Q: Which surface of the target, a bacterial nucleoid-associated protein, does this nanobody cover?

A: Mainly a helix near the N-terminus, along with a nearby loop, part of a later helix and the C-terminal tail. Every structure here is computed, and each effect on binding comes from a calculated interface score rather than an experiment.

Q: Here is the target: MSLKDKYDLVKKAKELQKKLRAEVVEVNAGAVNIVINGEQKVQSVNIDKAQIDVNNLEKLEREIKSALEQAVTKSQQIAANIAKGMGLGF

And the starting nanobody: QVQLQESGGGLVQPGGSLRLSCIASGRTDSLDMMGWFRQVPGKERTFVSGIFLLSGVAYYVNSVKGRFTISRDRAKNTVYLQMNSLKPEDTAVYYCAAIDLSTVEFYWGQGTQVTVSS

Predicted complex (target, then binder):
């Protein structure tokens, strides 16, 4: 692989990485809010105390699971759309 | 430093399948991508497929799209190349590569032979 080919690959890869990091999505499941970026890096997690029933933590556990599943799915969709929009599909 | 170990090469008939594996060890926390290159004797090593380790975004050269699938298992520091519908033109030594994009450091495995022949 030529030095030029190596640097061209790296340049394209860095552009994609930058776009993935910058694109964020927010998900909500009941009391749980998660913000995640296109690299599947969690930016924030917030729980609304007013929606917590301490006598039913199973509900909160289901909401956490749902929020996490949605966050991963939406992050993957963002990543696919960005890669497609950049014409990446070698 | 980063060490890469390939496995899964072999001899297969046209139309057959092989699955390559690559395990990364050492200082792997800075790696952004892993992927596969291939080399035919007398020619330069060429890109085949790559994957971003965090996002899972995959790349393929046009000649392998629809036939090859790259995947990763982050817990095992491993990437796989599932090669289906193999053609004689796919015959090469396949090298695993790992890339630190910030330093432009490429790490290479020793290679595994894939031979597609009647």

Numbering runs sequentially along each chain, with no antibody scheme. Each round alters the parent, the best design so far. What does L101->G + S102->A + F106->L do to the binder's CDR3?

A: Binder L101 lies against target V10, A13 and K14, hydrogen-bonding to K14 through its backbone. S102 grazes K14, and F106 covers M1, K6, L9 and V10. The variant scores far below the parent, with no reliable placement. Lost hydrophobic bulk is a plausible cause, though no single change can be blamed.

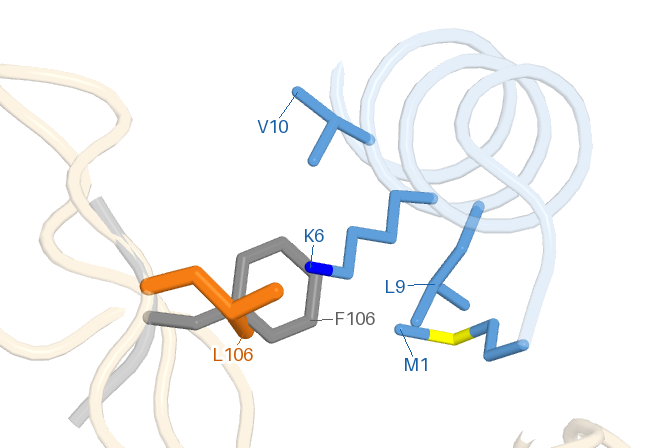
F106->L beside target M1, K6, L9 and V10, with the old side chain gray, the new one orange and target residues blue. Here and below, any dashes link polar atoms that lie close in one sampled model; the description keeps to bonds found in a majority of the models.

Q: What about L54->P in CDR2?

A: L54 rests on target E39. The result is level with the parent, which stays. Proline keeps that contact and binder Y60 gains one with target G89, so leucine seems dispensable here.

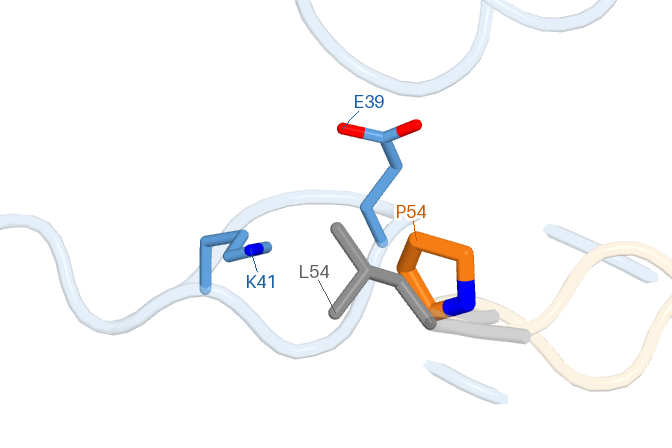
L54->P with target E39 and K41.

Q: And I99->L + L101->I + F106->L in CDR3?

A: I99 brushes target L9, while L101 and F106 sit along the first helix. This scores far below the parent and yields no dependable pose. All three stay hydrophobic, so shape may matter as well as greasiness.

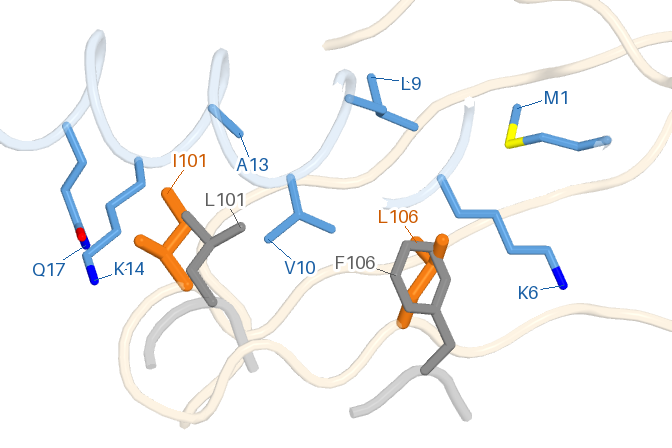
L101->I + F106->L with target M1, K6, L9, V10, A13, K14 and Q17.

Q: How does V104->M fare, also in CDR3?

A: V104 touches target K6, Y7 and V10. Methionine lands far below the parent, without a trustworthy complex. No contacts are available to explain why.

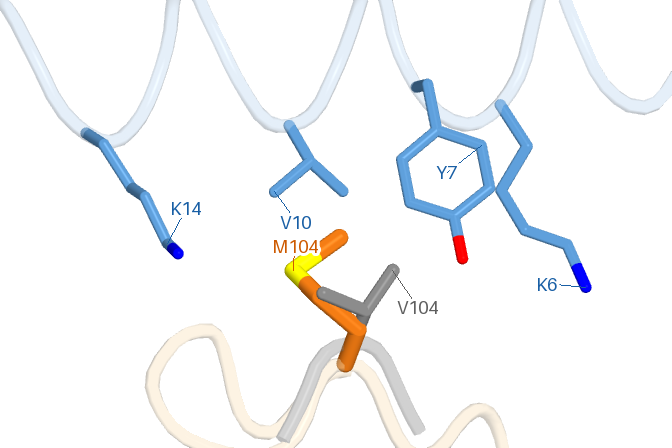
V104->M laid onto the parent's pose, with target K6, Y7, V10 and K14.

Q: What happens with A58->W in CDR2?

A: A58 has no steady target contact. Tryptophan scores above the parent and is carried forward. It lies against target G89 and F90 and forms a backbone-to-backbone hydrogen bond with G89, while binder V57 gains A83 and L88. The broad ring probably helps settle the target's tail.

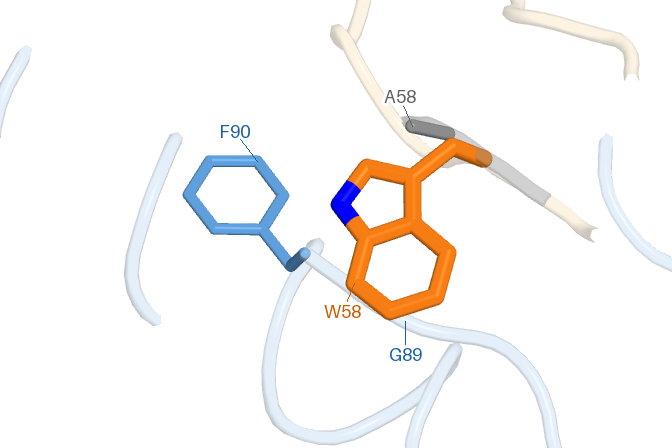
A58->W with target G89 and F90.

Q: And F52->E in CDR2?

A: F52 leans on target A13 and L16. The variant falls far below the parent and cannot be placed with confidence. In this parent, trading a ring for a charge beside nonpolar residues is presumably costly.

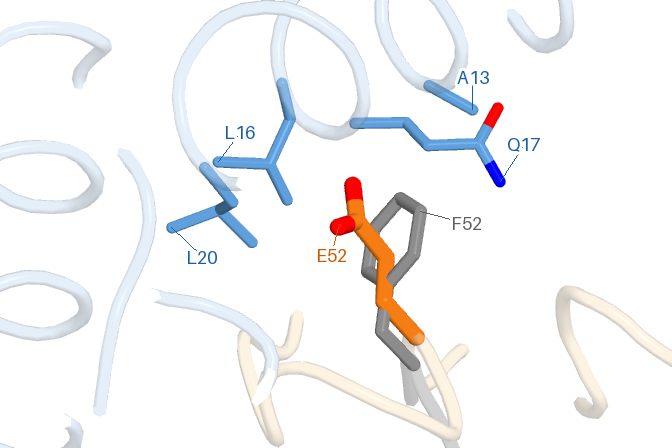
F52->E laid onto the parent's pose, with target A13, L16, Q17 and L20.

Q: What of Y59->I, in the same loop?

A: Y59 touches target L88 in this parent. Isoleucine scores plainly below it. The L88 contact survives, and binder F37 gains L9. However, binder V57 trades L88 for L20 and A79, and binder R45 loses a backbone hydrogen bond with M1. The smaller side chain may shift how the nanobody sits.

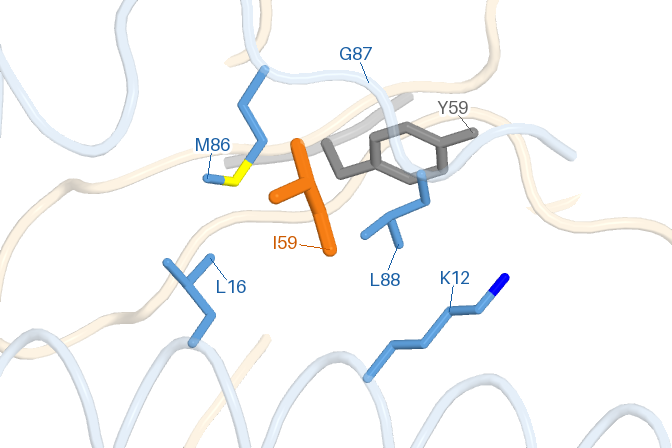
Y59->I with target K12, L16, M86, G87 and L88.

Q: What does F52->E + Y59->I + V104->E give?

A: In the parent, F52 meets target A13 and L16, Y59 meets L88, and V104 meets V10. The combination scores above the parent and replaces it.

E104 keeps V10 and forms a salt bridge with target K14. I59 holds L88, and E52 lies along L16, L20 and E39, despite sharing E39's charge. Elsewhere, binder D32 gains a salt bridge with R21, M33 reaches A13 and S55 reaches L20, while L101 loses its hydrogen bond and F106 loses L9.

Two of these changes score lower alone, so context matters. Charge pairing with K14 is a plausible benefit, but V104->E is never tested alone and cannot take the credit.

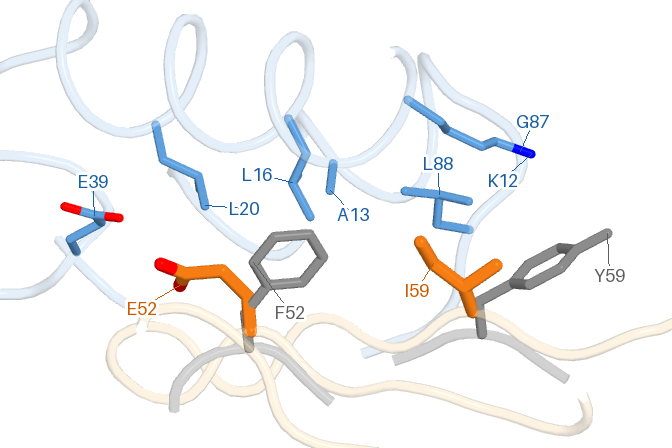
F52->E + Y59->I with target K12, A13, L16, L20, E39, G87 and L88.

Q: How about S55->R + I59->T + F106->L, across CDR2 and CDR3?

A: S55 touches target L20, I59 touches L88, and F106 covers M1, K6 and V10. The score drops far below the parent's, and no convincing pose emerges. Each change could disturb a nonpolar contact, but this round cannot separate them.

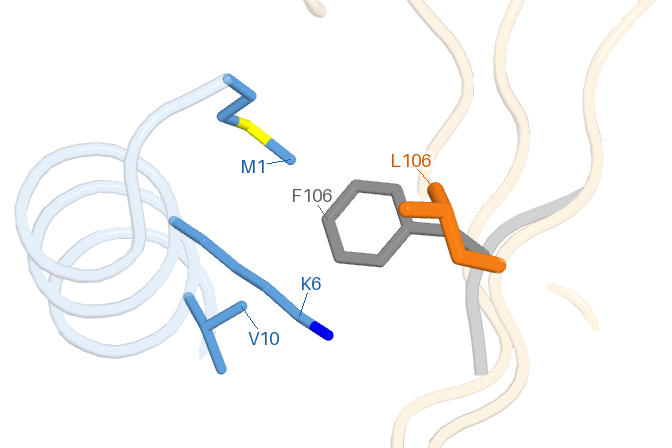
F106->L laid onto the parent's pose, with target M1, K6 and V10.

Q: And S102->D in CDR3?

A: S102 makes no lasting contact with the target. Aspartate scores about the same, so the parent stands. It finds no partner either, which probably explains why the charge matters little.

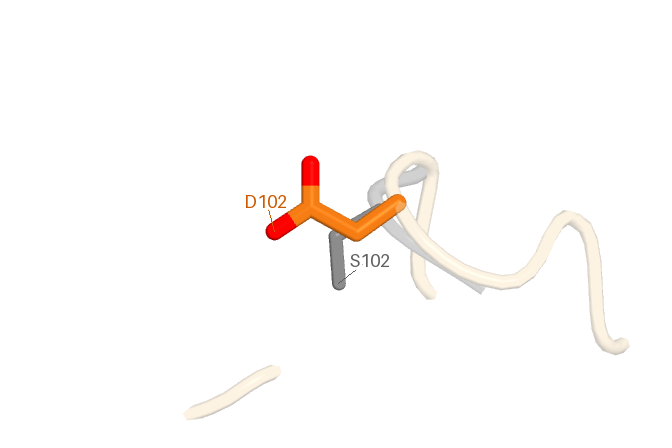
S102->D, with no target residue near enough to draw.

Q: What does S55->L do in CDR2?

A: Serine sits against target L20. Leucine comes in far below the parent. It touches L20 and F90, and binder V57 and L101 gain F90 and V10. But the D32 salt bridge with R21 disappears, as do binder E52's contact with L20 and binder E44's hydrogen bond to M1. The added bulk seems to displace useful interactions.

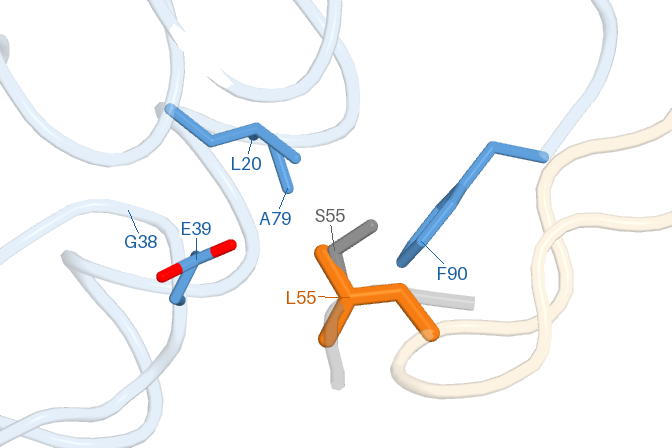
S55->L with target L20, G38, E39, A79 and F90.

Q: And L101->E in CDR3?

A: L101 now rests on target A13, K14 and Q17. Glutamate scores far below the parent, with no credible placement. Although K14 offers an opposite charge, this spot appears to need leucine's nonpolar shape.

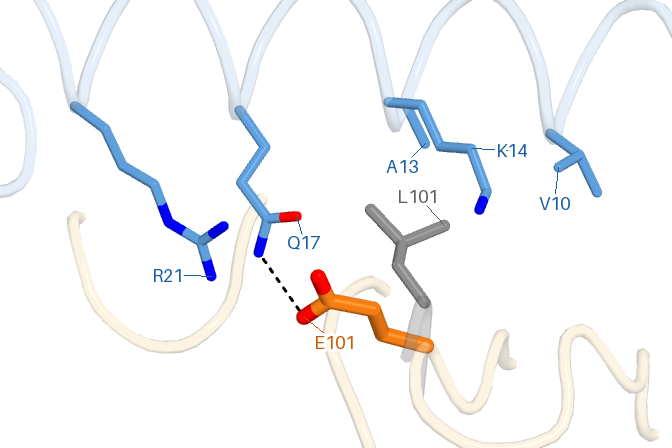
L101->E with target V10, A13, K14, Q17 and R21.

Q: What about F106->Q, further along that loop?

A: F106 spans target M1, K6 and V10. This variant ends up far below the parent. Glutamine only skims V10, and binder E44 loses its hydrogen bond to M1's backbone. A polar, flexible side chain likely cannot replace the ring's broad surface.

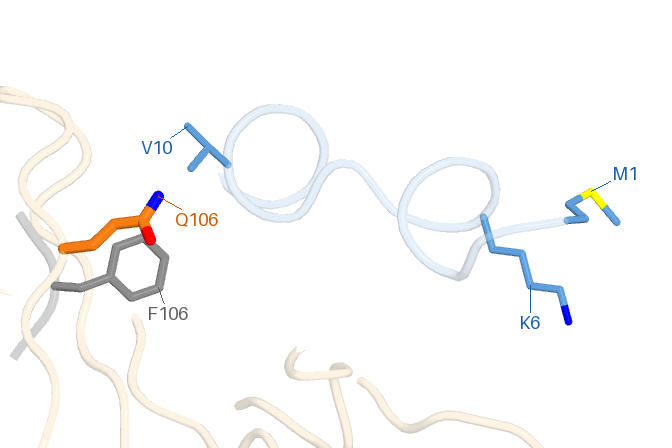
F106->Q with target M1, K6 and V10.

Q: What happens on reverting with W58->A?

A: W58 touches target G89 and F90, with its backbone bonded to G89. Alanine roughly ties with the parent, so tryptophan stays. A58 merely brushes L88 and G89, and binder V57 loses L88. The contacts do not explain the tie, but tryptophan's earlier advantage seems to depend on the surrounding sequence.

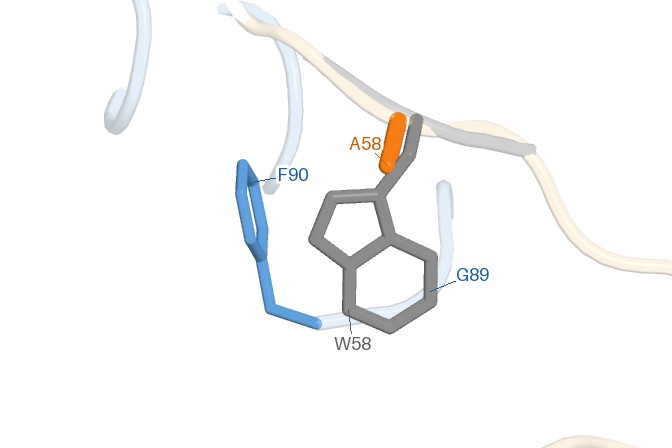
W58->A with target G89 and F90.

Q: And E52->N + L54->K + G56->W, all in CDR2?

A: E52 touches target L16, L20 and E39, L54 touches E39, and G56 grazes F90. Together they score far below the parent, leaving the pose unresolved. Any attraction between lysine and E39 is apparently insufficient. Replacing glycine with tryptophan might strain the loop, though that is not isolated.

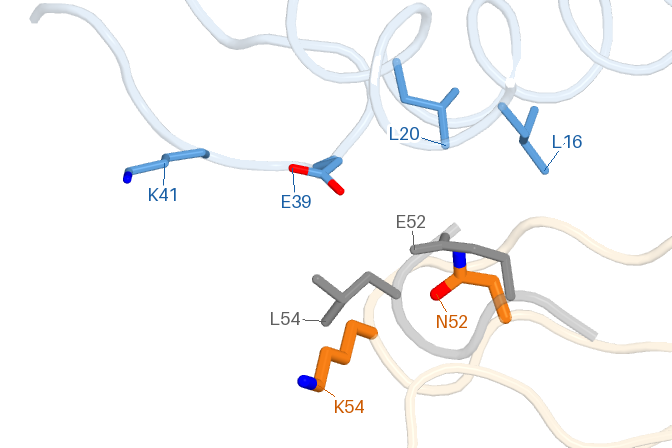
E52->N + L54->K with target L16, L20, E39 and K41.

Q: How does S55->R do alone?

A: It replaces the serine beside target L20 and scores far below the parent, with no reliable pose. Since leucine also fares badly, limited room is the likeliest reason. This change could by itself account for the drop in the earlier combination containing it.

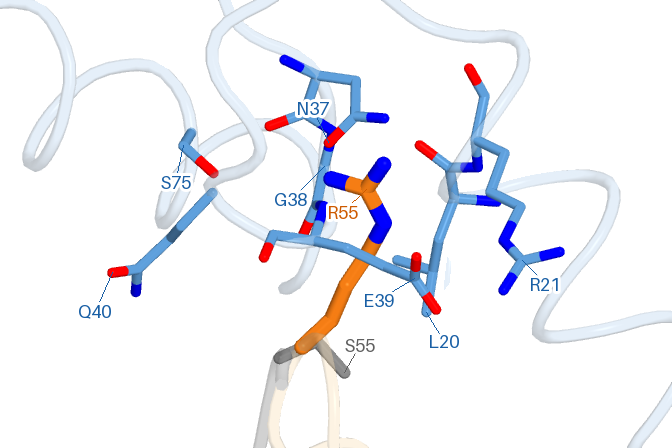
S55->R laid onto the parent's pose, with target L20, R21, N37, G38, E39, Q40 and S75.

Q: And M34->V in CDR1?

A: M34 has no steady contact with the target. Valine scores above the parent and is kept. It has none either, but binder V57 gains F90, Y60 gains L88, and E104 adds a backbone hydrogen bond to K6. The effect is probably indirect, through how the loops are supported.

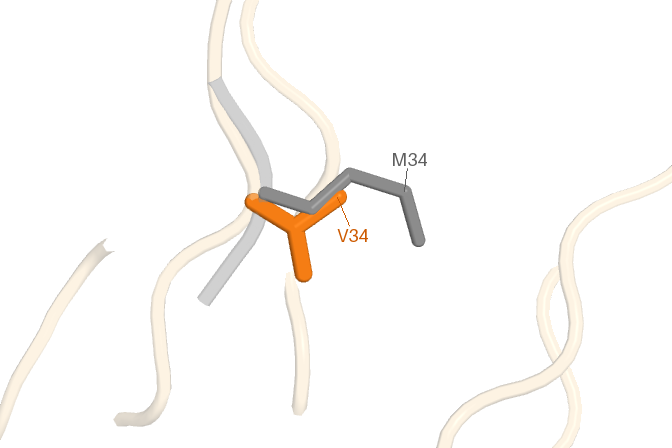
M34->V, with no target residue near enough to draw.

Q: Which design is best overall?

A: The one carrying M34->V + F52->E + A58->W + Y59->I + V104->E. It scores far above the start, with a confidently predicted interface.

Its sequence: QVQLQESGGGLVQPGGSLRLSCIASGRTDSLDMVGWFRQVPGKERTFVSGIELLSGVWIYVNSVKGRFTISRDRAKNTVYLQMNSLKPEDTAVYYCAAIDLSTEEFYWGQGTQVTVSS

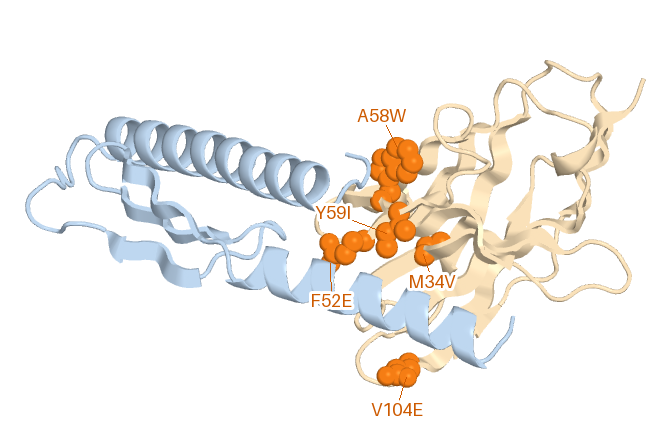
The final complex, target pale blue and binder pale orange, with side chains that differ from the start as orange spheres.

Q: What does this target want from a binder?

A: The predictions favor nonpolar cover along its first helix: binder L101 on V10, A13, K14 and Q17, and an aromatic F106 on M1, K6, L9 and V10. Framework F37 and F47 add contact with L9. Polar partners flank this patch, with binder E104 pairing with K14, D32 bonding to Q17, and E44 bonding to the backbone of M1 and S2.

At the target's tail, hydrophobic binder residues V57, W58, I59 and Y60 cover L88 to F90, although tryptophan appears optional in the later background. The predictions also favor a small serine at binder position 55 and valine at 34, while 54 and 102 tolerate the substitutions tried.

They argue against bulk at 55, glutamate at 101, glutamine at 106 and methionine at 104. E52 and I59 are favored only together with E104, so avoid introducing either alone.